Engineer: A glutamine set between two leucines marks the site this nanobody faces on the HPt domain-containing protein from Chitiniphilus eburneus.

The target sequence is: MTRILRCMRVSGRSATNRAIIPQPVASSVTGDFLQRYSEPISKPNSDGAPMPPQPIDAQVIAQEVASVDAMLAQLHVQVGMDLRTELVMAFLPLLQETLRTLPPALEAGDADQVINLSHKLKGAALQLGAERLASGCREIELAGRQGLMGHAESSFGEVRQLSLGLLSGLRAH

The starting nanobody is: QVQLVESGGGLVQAGGSLRLSCAASGFSSDILAMYWYRQAPGKEREWVAAIIISTGYTEYADSVKGRFTISRDNAKNTVYLQMNSLKPEDTAVYYCYVDDGEQYWGQGTQVTVSA

Co-folded model of the target and the binder:
Amino acid sequence: MTRILRCMRVSGRSATNRAIIPQPVASSVTGDFLQRYSEPISKPNSDGAPMPPQPIDAQVIAQEVASVDAMLAQLHVQVGMDLRTELVMAFLPLLQETLRTLPPALEAGDADQVINLSHKLKGAALQLGAERLASGCREIELAGRQGLMGHAESSFGEVRQLSLGLLSGLRAH
Amino acid sequence: QVQLVESGGGLVQAGGSLRLSCAASGFSSDILAMYWYRQAPGKEREWVAAIIISTGYTEYADSVKGRFTISRDNAKNTVYLQMNSLKPEDTAVYYCYVDDGEQYWGQGTQVTVSA
């Protein structure tokens, strides 16, 4: 898989005639929003706020899967019993639910829901050793608390790719 | 402040029962799994039981299978350890444990089983 890695860009969407209040930090959300976050497609690359999508390196995804497997292996030694299947089975539905529900909350600019959903996934990620996923969720949660919905939306791209990678990688063993 | 608080320990005669509780508070997110460990004098801390909070799945150390039951009350963020048919070798300090990226142990509750 070919990747073009780009840091989040400083970008200014040209303000429209909206007079006094700056553009909302959250991107405008349409029916396409869910599709954009459900598959690896490019966001518009303009001088607006949206950054071009930066596909995550497959090696970064593999490292995240390995981090979870290492935590589960350590737990196996500590407990004397392999709980991988049970813990993964508890985790994957939460990943899927968050992937389904966080984009509409971002689209709606619903800061409380963005905070709650990202917070919930962060906790589960920490418990399974998904450290990069947890870090990305923490960024979304913090942005939501600060009212920086554009930053929350920008940070979701990485969380989405890590989540999809974990869904695939943890099911495959 | 993150806290795990065990309670329900005490002195009981062999063959008796006790129910331990572990109340979790101050965690910033839902707890995925909770664990019971125990440590007898002069021994290493050993795992006793685990519960996956969201699914209710449970597992036990061989030494307690059939005698101990772990359960949950998600409304209270509390897990329980029902200990039946207690033996003197069950005498230990019982600890609740959670790992949410940081390792948290409760203060422990003493269980003493007399012959």

How do they meet?

Analyst: The structures and effects here all come from computation, and none from experiment. Numbering runs sequentially along each chain, without an antibody scheme. That glutamine, target Q127, hydrogen-bonds to the binder's CDR1 backbone at D30 and L32. CDR2 meets the target around E86 and L87, while the framework covers target Q78, V79 and M81.

Engineer: What does Y57Q in CDR2 do?

Analyst: It underperforms the starting design in silico. The tyrosine lies against target E86 and hydrogen-bonds to it. Glutamine may lack the reach and surface to replace it, but the mutant has no reliable pose to check.

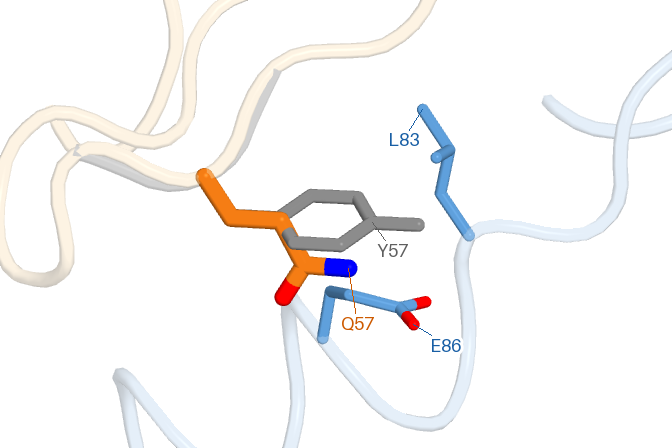
Y57Q near target L83 and E86, with the old side chain gray, the new one orange and target residues blue. These views use one predicted model apiece and draw its polar contacts as dashes; the text counts only contacts that most of the models share.

Engineer: And S29F, in CDR1?

Analyst: It is predicted to bind more tightly and becomes the working design. Serine touches target G123, whereas phenylalanine, in a shifted pose, also reaches Q127. Glycine leaves an open patch on a helix, which a broad ring plausibly covers better.

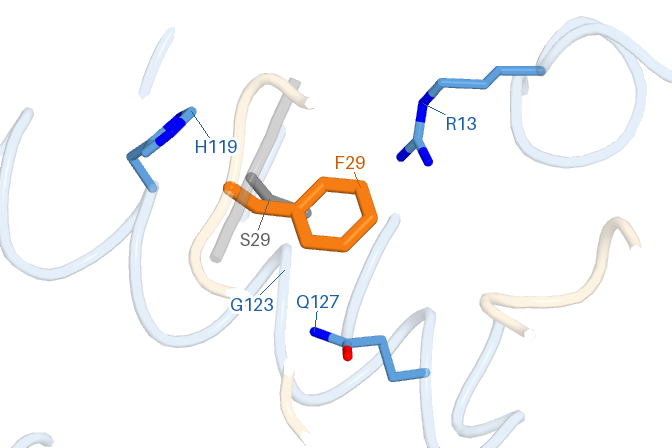
S29F with target H119, G123 and Q127.

Engineer: What about F29Q at the same position?

Analyst: That comes out far behind in the prediction, so F29 stays. Glutamine keeps the contact with target G123 but loses Q127. A flexible, neutral amide seems a poor substitute for the ring here.

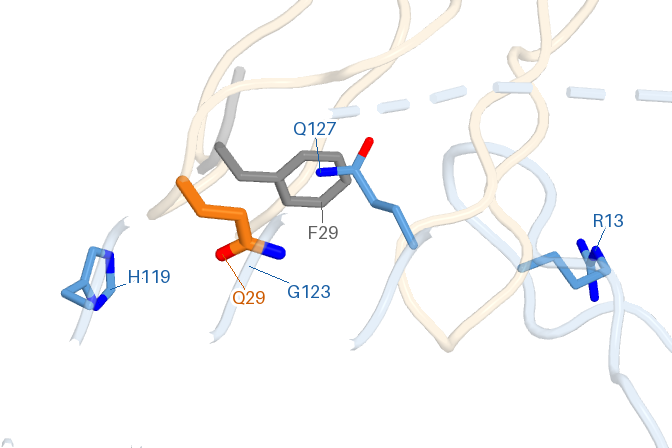
F29Q beside target H119, G123 and Q127.

Engineer: How does I52Y in CDR2 fare?

Analyst: It is predicted to impair binding severely. Isoleucine rests against target E86 and L87. Tyrosine may be too bulky for that space, though the mutant cannot be placed with confidence.

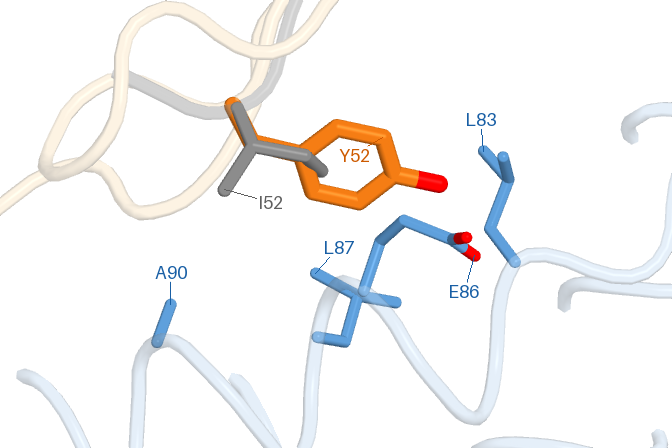
I52Y laid onto the earlier pose, near target E86, L87 and A90.

Engineer: Suppose Y35H in CDR1 is combined with Y97K in CDR3.

Analyst: The pair underperforms badly in silico. In the working design, binder Y35 touches target V79, and binder Y97 hydrogen-bonds to target Q78. The mutant docks differently, with its histidine bonded to target Q146 and its lysine lacking a steady partner. Neither mutation can be blamed alone.

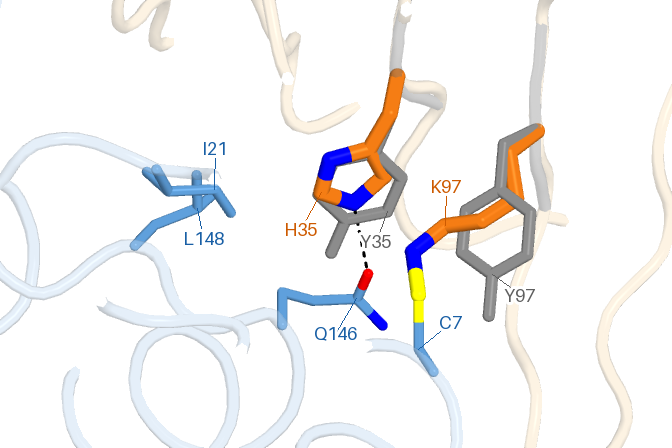
Y35H and Y97K in the mutant's pose, with target C7, I21, Q146 and L148.

Engineer: What happens with E59L in CDR2?

Analyst: It is predicted to bind more weakly. Glutamate touches target M81, and leucine touches both M81 and L83. That looks like a reasonable hydrophobic match, so the contacts don't explain the result.

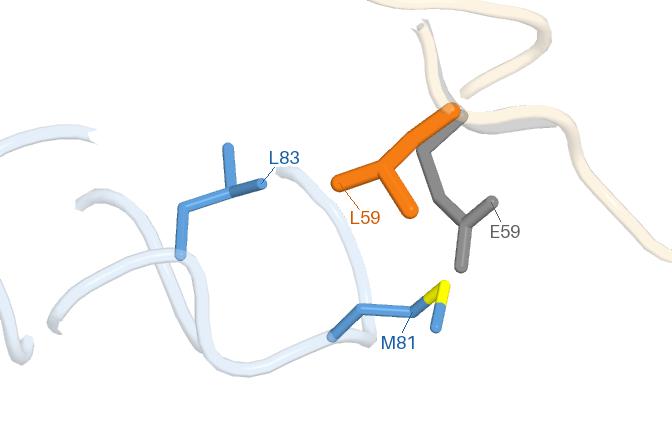
E59L with target M81 and L83.

Engineer: And Y57L?

Analyst: It falls far behind in the prediction. The working design's tyrosine spans target L83 and E86, while leucine keeps only E86. As the pose shifts, binder Y35 picks up target L83, but binder E59 comes near the like charge of target E86. Both replacements at 57 suggest that the long aromatic side chain matters.

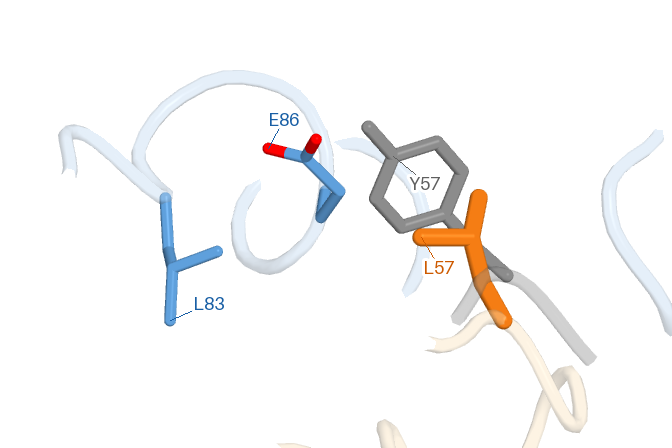
Y57L beside target L83 and E86.

Engineer: What does I52T give?

Analyst: Much weaker predicted binding. No dependable pose shows what becomes of the contacts with target E86 and L87. Threonine is branched like isoleucine but smaller and polar. Taken with the tyrosine mutant, this suggests that both size and hydrophobicity count.

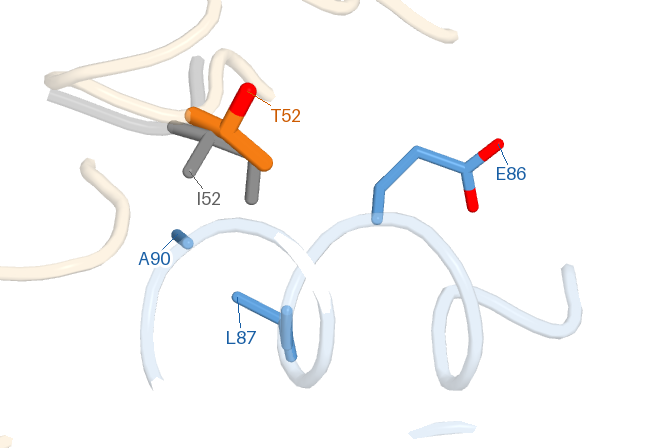
I52T with target E86, L87 and A90.

Engineer: How about I31Q in CDR1?

Analyst: It comes out about level in the prediction and is not carried forward. Isoleucine only grazes target Q127, whereas glutamine hydrogen-bonds to it, as does the backbone of binder A33. However, binder S28 loses its backbone bond to target H119, and binder F29 leaves target G123 and Q127. The gains and losses may cancel.

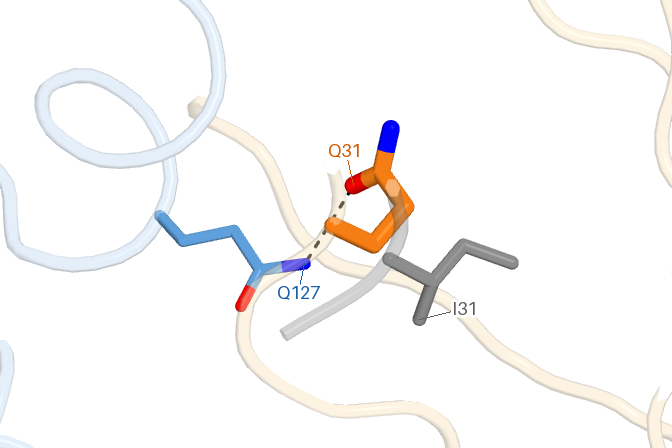
I31Q beside target Q127.

Engineer: What about D100F in CDR3?

Analyst: It outperforms the working design in silico and is kept alongside F29. Aspartate touches target Q127, and phenylalanine covers G123 too, probably suiting that patch better than a charge does. The pose adjusts: binder L32 gains target A90 and F91, and the backbone bond to target Q127 passes from binder D30 to A33. Binder F29 gives up the patch that the new ring occupies.

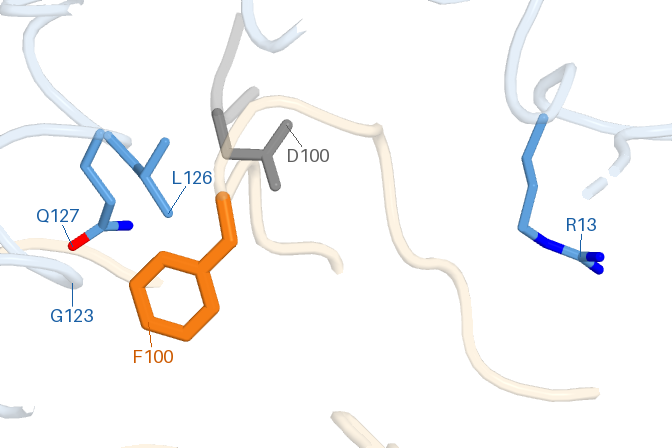
D100F with target G123, L126 and Q127.

Engineer: And L32R in CDR1 together with Q103R in CDR3?

Analyst: They are predicted to impair binding greatly. Binder L32 nestles among target A90, F91, A124 and L128, while binder Q103 just brushes target R6 and R9. Burying a charge in the first spot or adding one near those arginines could each be costly, but the mutations come together and the pose is uncertain.

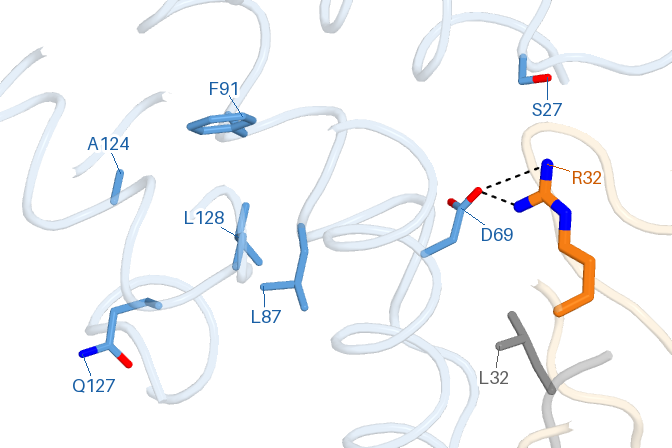
L32R with target residues including L87, F91, A124 and L128.

Engineer: What does L32W do on its own?

Analyst: It underperforms by a wide margin in silico. Tryptophan keeps target A90, F91 and A124, adds L94 and Q127, and bonds to the latter through its backbone, but loses L128. The large ring may seat less well than leucine, despite touching more of the target.

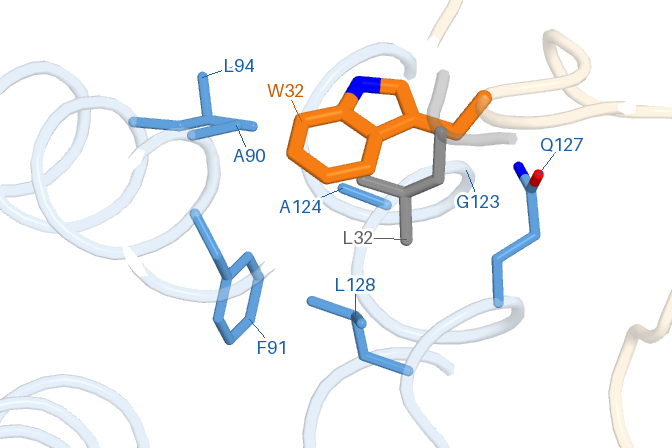
L32W among target A90, F91, L94, A124, Q127 and L128.

Engineer: And D30W, also in CDR1?

Analyst: That is predicted to improve binding, and it joins the working design. Aspartate forms a salt bridge with target K120. Tryptophan instead lies against target L94, H119 and K120, with a backbone hydrogen bond to H119. Binder F29 now meets target K122 and L126, although binder L32 loses target A90 and F91. Covering the leucine and the lysine's hydrocarbon stem may be worth more than an exposed charge pair.

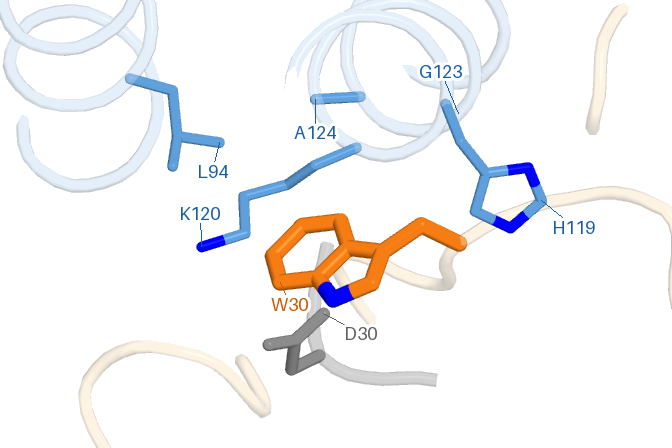
D30W with target L94, H119, K120 and A124.

Engineer: What comes of A50I with S54N, both in CDR2?

Analyst: The mutant comes out ahead in the prediction, and both mutations are kept. The old alanine and serine scarcely reach target L83 and A90, respectively. Isoleucine now rests on L83, which binder E59 lets go, and asparagine hydrogen-bonds to the backbone of A90. Each longer side chain may close a gap, but their contributions can't be separated.

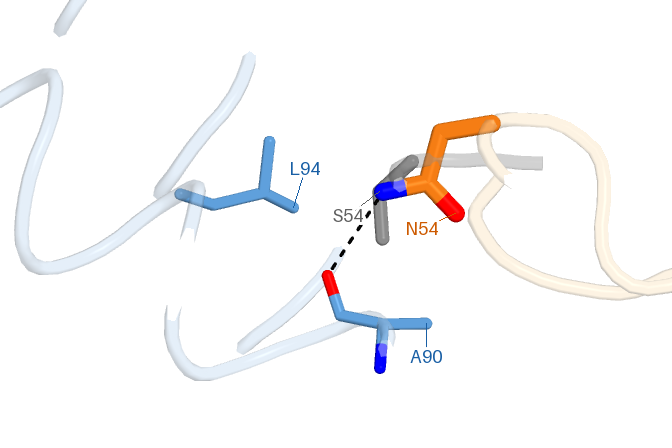
S54N near target A90 and L94.

Engineer: How does F29E compare?

Analyst: Predicted binding is essentially unchanged, so F29 stays. The ring lies along target K122 and L126. Glutamate keeps L126 and forms a salt bridge with K122, while binder S28 loses its backbone bond to that lysine. Position 29 has different neighbours than it had for F29Q, and charge pairing may now make up for the ring.

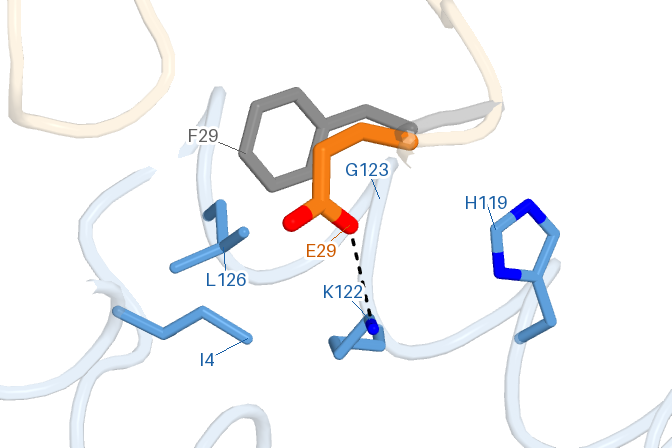
F29E with target H119, K122 and L126.

Engineer: What about N54L together with Q103I?

Analyst: That mutant is predicted to bind more weakly. Leucine touches target A90 but cannot supply asparagine's hydrogen bond. Isoleucine settles against target R6, where glutamine only skims target C7, M8, R9 and Q78. Binder W30 also loses target L94. The missing bond is one possible cause, though neither mutation is isolated.

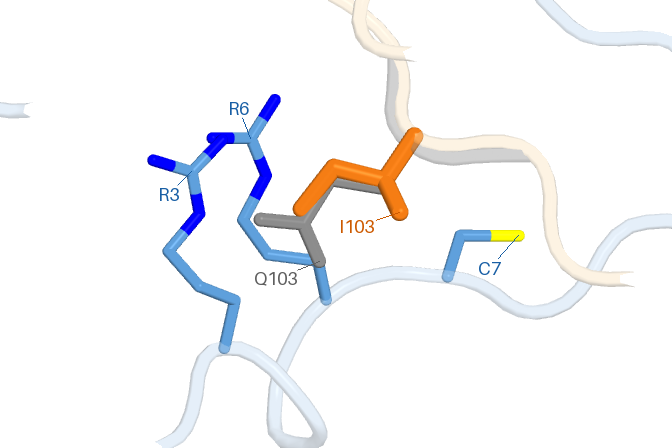
Q103I near target R3, R6 and C7.

Engineer: And W30D, restoring the aspartate?

Analyst: It comes out behind in the prediction. Aspartate keeps target K120 but gives up L94, H119 and A124. Binder L32 regains target F91, yet binder S28 loses its bond to target K122, and binder F29 loses target L126. This supports the idea that tryptophan helps position the surrounding loop.

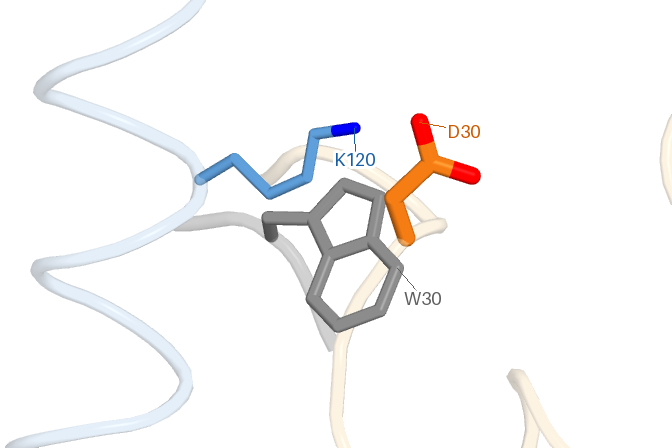
W30D beside target K120.

Engineer: Which design is best overall?

Analyst: The one carrying S29F, D30W, A50I, S54N and D100F. It far outperforms the start in silico, with a confidently predicted interface.

Its sequence is: QVQLVESGGGLVQAGGSLRLSCAASGFSFWILAMYWYRQAPGKEREWVAIIIINTGYTEYADSVKGRFTISRDNAKNTVYLQMNSLKPEDTAVYYCYVDFGEQYWGQGTQVTVSA

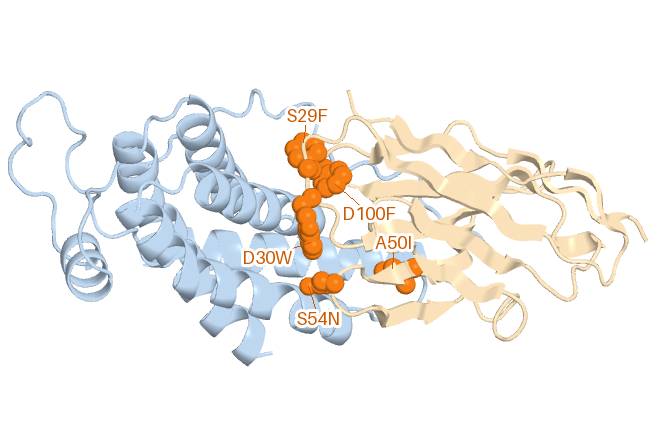
The final complex, with the target pale blue, the binder pale orange and side chains that differ from the start as orange spheres.

Engineer: So what does this target want from a binder?

Analyst: The predictions favor aromatic cover around target Q127, with the backbone of binder L32 and A33 hydrogen-bonding to it. Binder F100 covers target G123, L126 and Q127, and binder W30 spans target L94, H119, K120 and A124. Binder position 29 accepts phenylalanine or, once it faces target K122, glutamate.

They also favor medium-sized aliphatic side chains at binder 32 and 52, and tyrosine at 57 against target E86. Binder I50 and N54 are favored as a pair, offering a hydrophobic contact to target L83 and a hydrogen bond to target A90.

On the binder, the predictions argue against large rings at 32 or 52, threonine at 52, glutamine at 29, leucine at 59 and removing the ring at 57. They likewise disfavor the pairs Y35H with Y97K, L32R with Q103R, and N54L with Q103I. Added bulk appears useful where target surface lies uncovered, and costly where a side chain already fits.